# Designing a minibinder for a Lacibacter histidine kinase

The target is a HAMP domain-containing histidine kinase from Lacibacter, possibly just one domain of it.

Target sequence: MKNQFALKQLVGHVAQSILPSAVSRNSFFVNDIAPDLQVSADRDVLASVLSNLLQTAVAQTESDCIRISAYEQQQQVFLQVNENGRCYNADIFTKMEQLMPMAAVLGGAVAITPAKNGLELALRFRTEV

Starting binder sequence: MTEYFFAYDGRNMSFEDDDITADGSLNLDVDGKRVRADDPAIVRDILAVVGLNYDDVLAALRQ

The two are predicted to dock like this:
Amino acid sequence: MKNQFALKQLVGHVAQSILPSAVSRNSFFVNDIAPDLQVSADRDVLASVLSNLLQTAVAQTESDCIRISAYEQQQQVFLQVNENGRCYNADIFTKMEQLMPMAAVLGGAVAITPAKNGLELALRFRTEV
Amino acid sequence: MTEYFFAYDGRNMSFEDDDITADGSLNLDVDGKRVRADDPAIVRDILAVVGLNYDDVLAALRQ
Repeated sequence: MKNQFALKQLVGHVAQSILPSAVSRNSFFVNDIAPDLQVSADRDVLASVLSNLLQTAVAQTESDCIRISAYEQQQQVFLQVNENGRCYNADIFTKMEQLMPMAAVLGGAVAITPAKNGLELALRFRTEV
Repeated sequence: MTEYFFAYDGRNMSFEDDDITADGSLNLDVDGKRVRADDPAIVRDILAVVGLNYDDVLAALRQ
């Protein structure tokens, strides 16, 4: 059974748990998710996807701000991880592909898109009412 | 409300926008413990780590 919870709180807990990795890259996290954004999804699977997504983002940064935001549209949540880093890691596509099966368990997908000043790593997942 | 997760002086820290008070002090989590920093020089340095300007933040809080 999927539980309803505040997405901001889950993302904050995950960010705190991987903060040492970000610090080793001289980077920090900013959690911009609205405190009233509630989701209904598998918390353990979502936490695992988020952890791997943020670790993938950290690996691409050096002395950078890693900003996390999200919004809900039509029973889907779109979560974005934006970074400005110049550090290119050629295996980012492989790492994101490896996350796809787990994102599919959540009824969603992961993707990488170019952003104005860097990269955007995205996760979409289904939220049940 | 924005949360910041970062390191300062070799310690892992976090705070939210609401943790900055109009009197210039900052409530924050340091290595899992809730503490208050009220030395303006220290608060200024911490805010600078995450790209915030102390004077601008205080001006905004005081309107």

Every structure and binding outcome here is a computed prediction, with no laboratory measurement behind it.

## Mutant 1

Q: Binder loop residue M1 hydrogen-bonds through its backbone to target K8. What does M1V do?

A: Predicted binding is about the same, so the parent sequence stays. V1 keeps the bond, which needs no particular side chain.

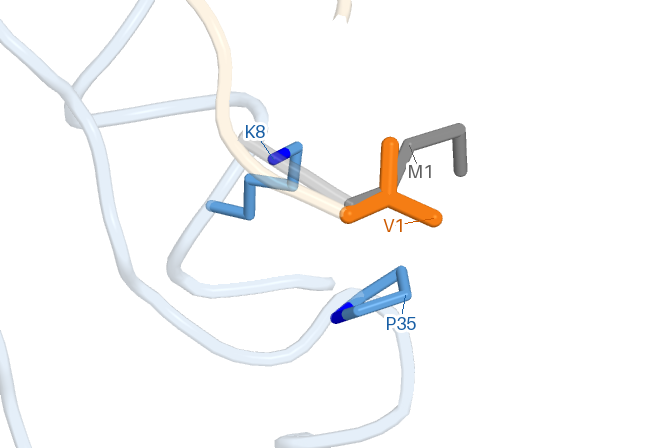
M1V near target K8 and P35, with the old side chain gray, the new one orange and target residues blue. Only one of the repeated predictions is pictured each time, with dashes for its possible hydrogen bonds; some don't hold up in repeat predictions, and the text doesn't count them.

## Mutant 2

Q: F5, in the binder's first strand, rests against target G12, A15, Q16, L19 and F29, and pairs backbones with F29. How does F5D fare?

A: It is far less likely to bind, by the model, and is dropped. No reliable pose emerges. A short, charged side chain probably suits this largely nonpolar patch poorly.

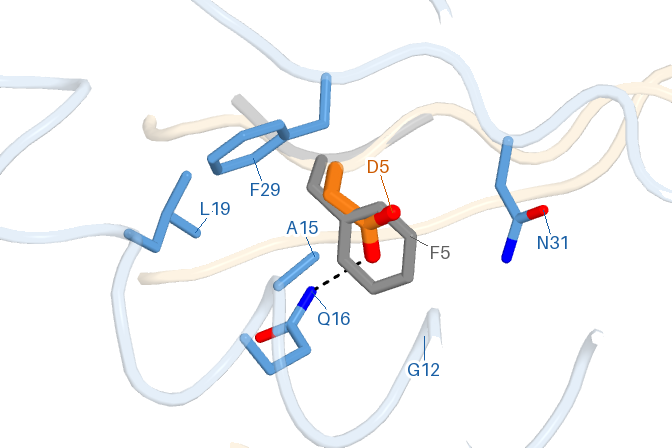
F5D with target G12, A15, Q16, L19, F29 and N31.

## Mutant 3

Q: F5W puts a larger ring where the binder's F5 meets the target helix and F29. What follows?

A: This mutant is expected to be a much weaker binder and is discarded. The model cannot place it confidently, perhaps because tryptophan is too bulky for the site.

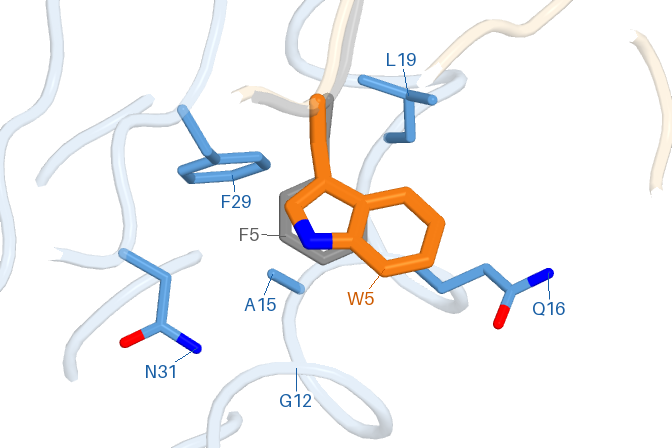
F5W shown with target G12, A15, Q16, L19 and F29.

## Mutant 4

Q: F5Y adds a hydroxyl to the binder ring lying against target G12, A15, Q16, L19 and F29. Does it matter?

A: Predicted binding hardly moves, and F5 stays. Y5 preserves the old contacts and also touches and hydrogen-bonds to target N31, while binder E3 loses a hydrogen bond to that residue. The gain and loss may cancel.

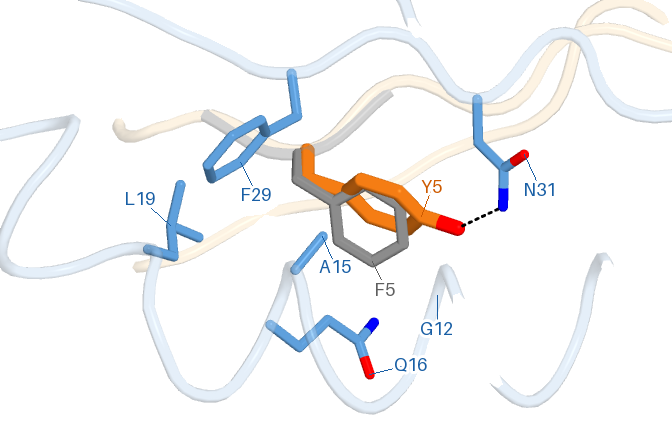
F5Y alongside target L19, F29 and N31.

## Mutant 5

Q: Binder M1 reaches target K8 through its backbone. What comes of M1N?

A: The mutant is predicted to bind more tightly and becomes the parent sequence. N1 makes the same backbone bond, so the contacts do not explain the gain.

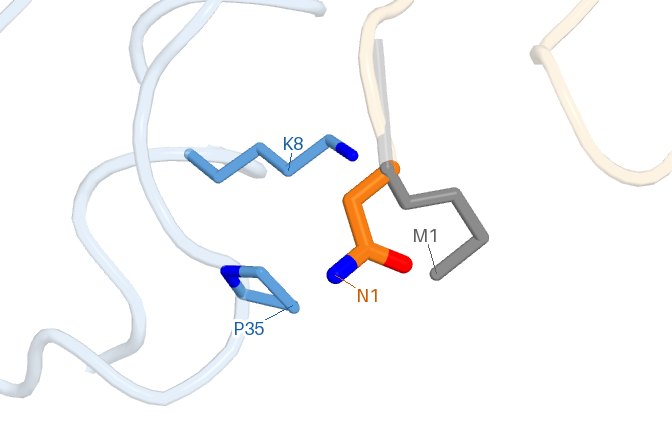
M1N with target K8 and P35.

## Mutant 6

Q: E3, in the binder's first strand, pairs backbones with target N31 and also makes a separate hydrogen bond to it. What does shortening it with E3D do?

A: A weaker binder is expected, so E3 remains. D3 keeps the pairing and forms a salt bridge with target K8, but the separate bond to N31 disappears, and binder F5 loses touch with target A15 and Q16. Those losses seem to outweigh the bridge.

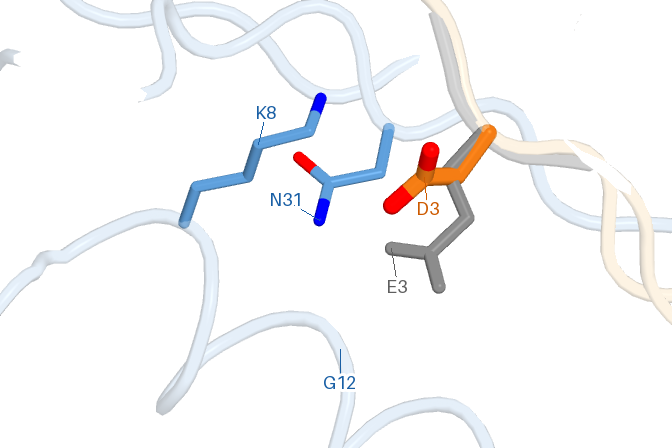
E3D with target K8, G12 and N31.

## Mutant 7

Q: F5S replaces the binder ring covering target G12, A15, Q16, L19 and F29 with a small polar group. What is the result?

A: By the model, binding is far less likely, and the change is set aside. No dependable pose is found. Serine is probably too small and polar to cover the patch.

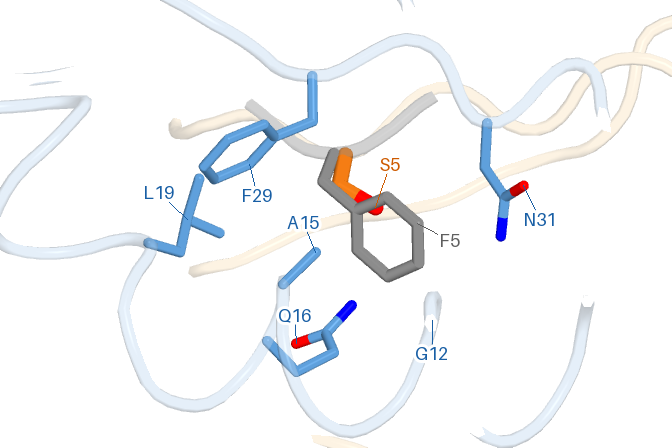
F5S amid target G12, A15, Q16, L19 and F29.

## Mutant 8

Q: E3K reverses the charge of the binder residue bonded to target N31. How does the complex respond?

A: The mutant is predicted to bind much more weakly and is not kept. The binder takes a different pose, with K3 against target F93 and its backbone bonded to that of target I112. Repulsion from target K8 may disfavor the original position.

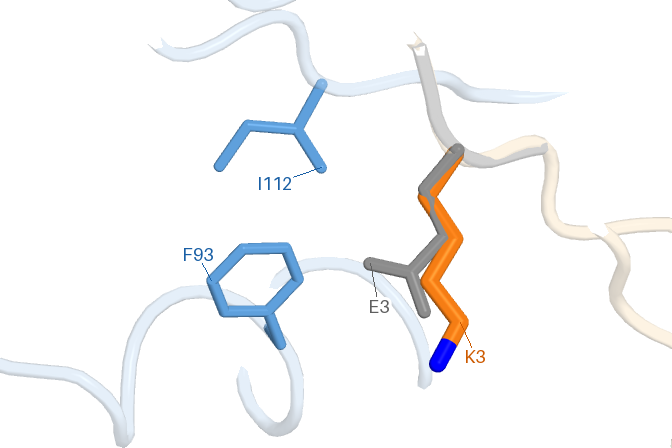
E3K with target F93 and I112, the old binder laid onto the new pose.

## Mutant 9

Q: N12, in the binder's second strand, touches target L19. What happens with N12F?

A: This is expected to be a stronger binder, and it takes over as the parent sequence, carrying M1N along. F12 lies across target L19, P20 and V23, and binder E16 gains a salt bridge with target K8. The ring likely helps by covering more of the helix's nonpolar surface.

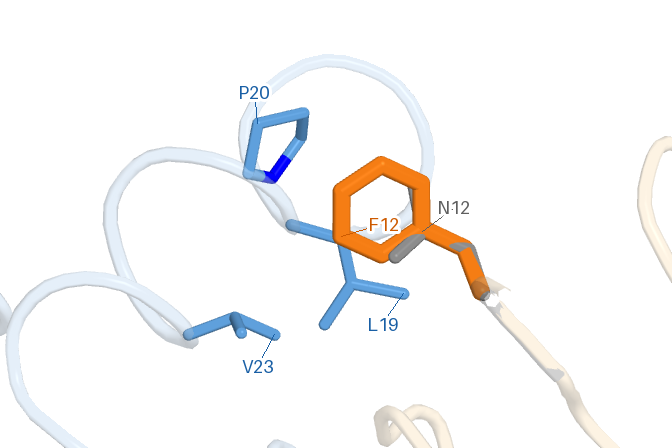
N12F with target L19, P20 and V23.

## Mutant 10

Q: Binder F5 still contacts target G12, A15, Q16, L19 and F29. What does the nonaromatic change F5L do?

A: The mutant is about as likely to bind, by the model, and the parent sequence stands. L5 no longer reaches G12 but holds the other contacts, including the backbone pairing. Suitable hydrophobic bulk appears to matter more than aromaticity.

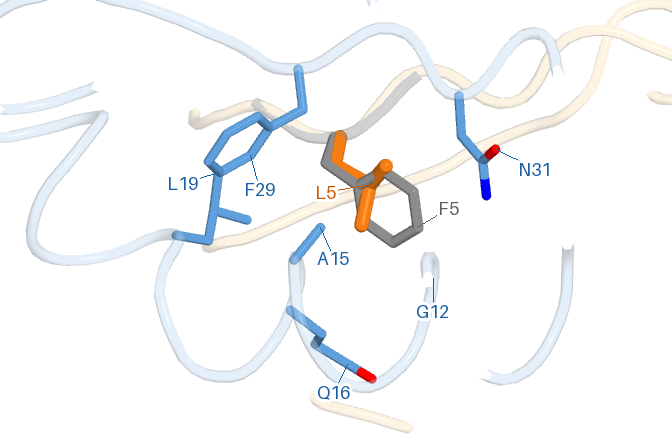
F5L among target G12, A15, Q16, L19 and F29.

## Mutant 11

Q: Binder F12 spans target L19, P20 and V23. How does F12I compare?

A: It is predicted to bind more weakly, so F12 is retained. I12 touches only L19, as asparagine did. This position seems to need reach as well as hydrophobicity.

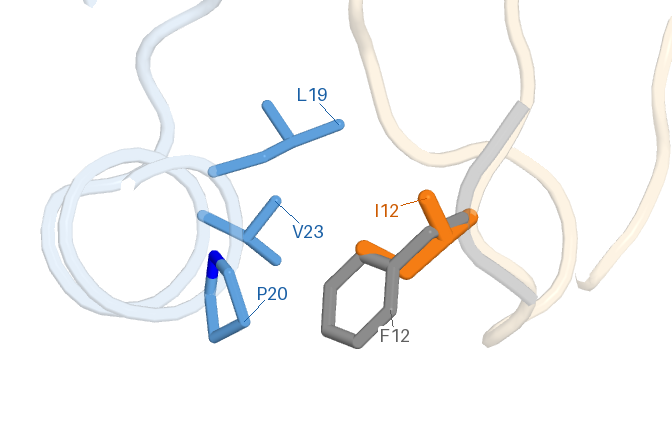
F12I with target L19, P20 and V23.

## Mutant 12

Q: F6, in the binder's first strand, only grazes target L19, V23 and F28 in the parent sequence. What does F6W bring?

A: The model rates binding far less likely, and the change is dropped. It finds no trustworthy pose. The light contacts of F6 do not explain this, though the larger ring might disturb the binder's own packing.

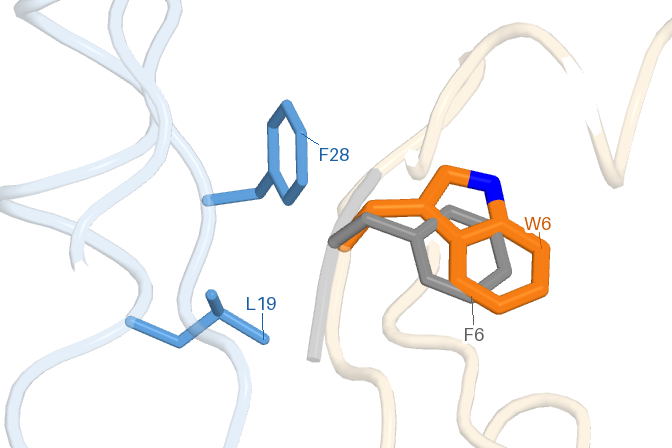
F6W with target L19 and F28.

## Mutant 13

Q: Binder F5 sits against target G12, A15, Q16, L19 and F29. What does F5D do now that the parent sequence carries M1N/N12F?

A: Again a much weaker binder is expected, and F5 stays. This time there is a pose: D5 hydrogen-bonds to Q16, touches L19 and F29 and keeps the backbone pairing, but misses G12 and A15. Binder E3 trades its separate hydrogen bond to target N31 for one to Q16. Polar bonds apparently cannot replace the hydrophobic cover.

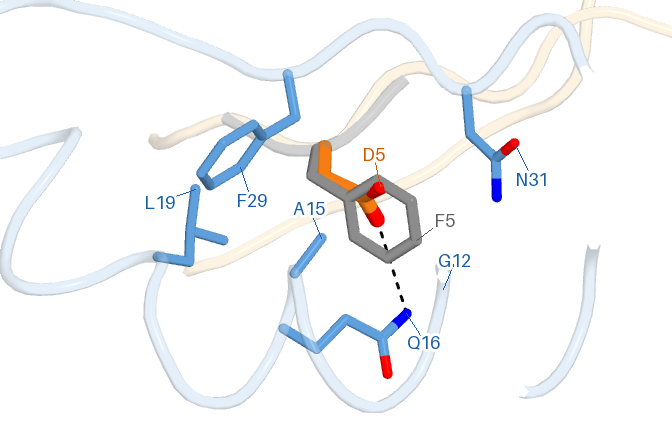
F5D with target G12, A15, Q16, L19 and F29.

## Mutant 14

Q: T21, in a binder loop, has no consistent contact with the target. What is the effect of T21L?

A: Predicted binding is essentially unchanged, and so is the parent sequence. L21 makes no lasting contact either, which probably explains the indifference.

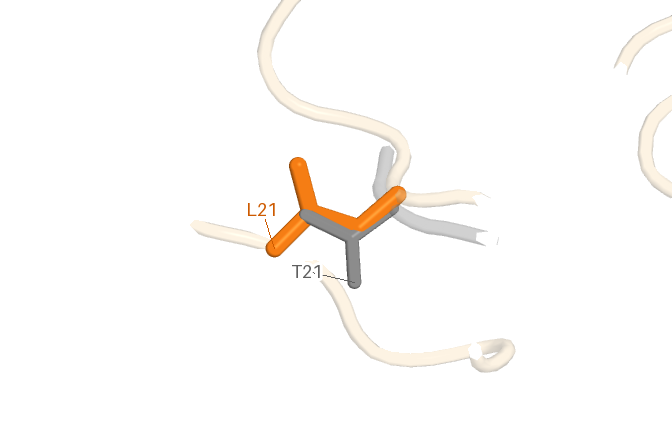
T21L, with no target residue near enough to draw.

## Mutant 15

Q: Binder E3 holds target N31 by backbone pairing and a separate hydrogen bond. Where does E3R lead?

A: Far weaker binding is predicted, and the mutant is discarded. The pose shifts as it did with lysine: R3 rests on target F93 and pairs backbones with target I112. This again suggests that a positive charge is unwelcome near target K8.

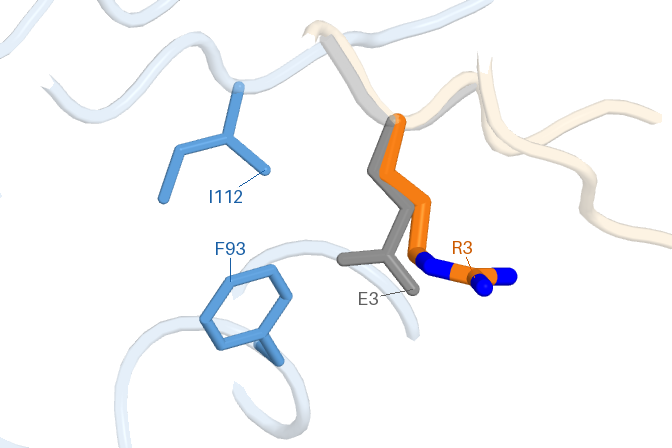
E3R with target F93 and I112, the old binder laid onto the new pose.

## Mutant 16

Q: With binder E3 bonded to target N31, how does E3D fare in the M1N/N12F parent sequence?

A: It is less likely to bind, by the model, and is not adopted. D3 keeps the backbone pairing but again exchanges the separate N31 bond for a salt bridge with target K8. Binder E16 loses its own bridge to K8, and binder F5 loses target A15. Glutamate's extra length seems to suit N31 better.

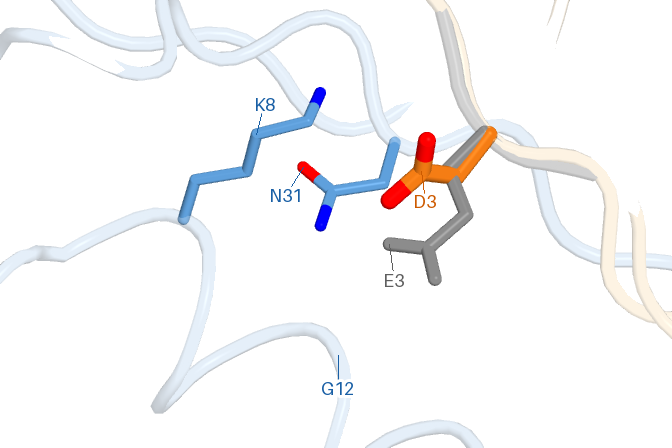
E3D beside target K8, G12 and N31.

## What this target wants

The best design is M1N/N12F. It has a confidently modelled interface and is predicted to bind far more tightly than the starting binder.

Final binder sequence: NTEYFFAYDGRFMSFEDDDITADGSLNLDVDGKRVRADDPAIVRDILAVVGLNYDDVLAALRQ

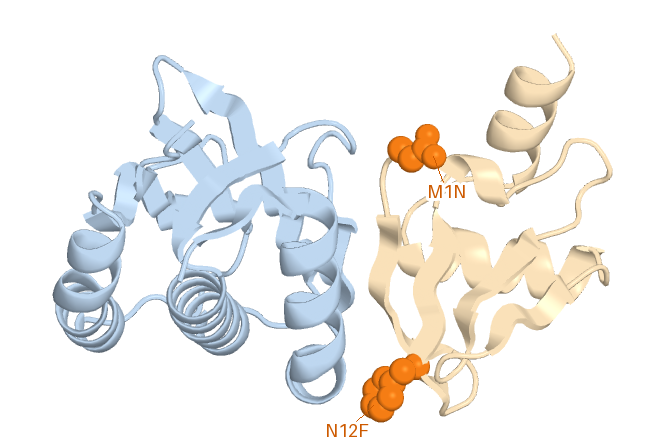
The whole final complex, with the target pale blue, the binder pale orange and the side chains that differ from the start as orange spheres.

The predictions favor a binder whose first strand pairs with target F29 and N31 while its side chains cover the neighboring helix. Binder position 5 needs a medium to large hydrophobic group, with phenylalanine, tyrosine and leucine performing alike. Position 12 favors phenylalanine, which reaches target L19, P20 and V23. Position 3 favors glutamate, bonded to target N31, and position 1 favors asparagine for reasons the contacts leave open.

Other contacts are present but untested: binder T2 with target D32, Y4 with target V30, A7 with target V23, E16 with target K8, and V50 with target F28.

In the binder, the predictions argue against aspartate or serine at position 5, tryptophan at 5 or 6, isoleucine at 12, and aspartate or, above all, a positive charge at 3.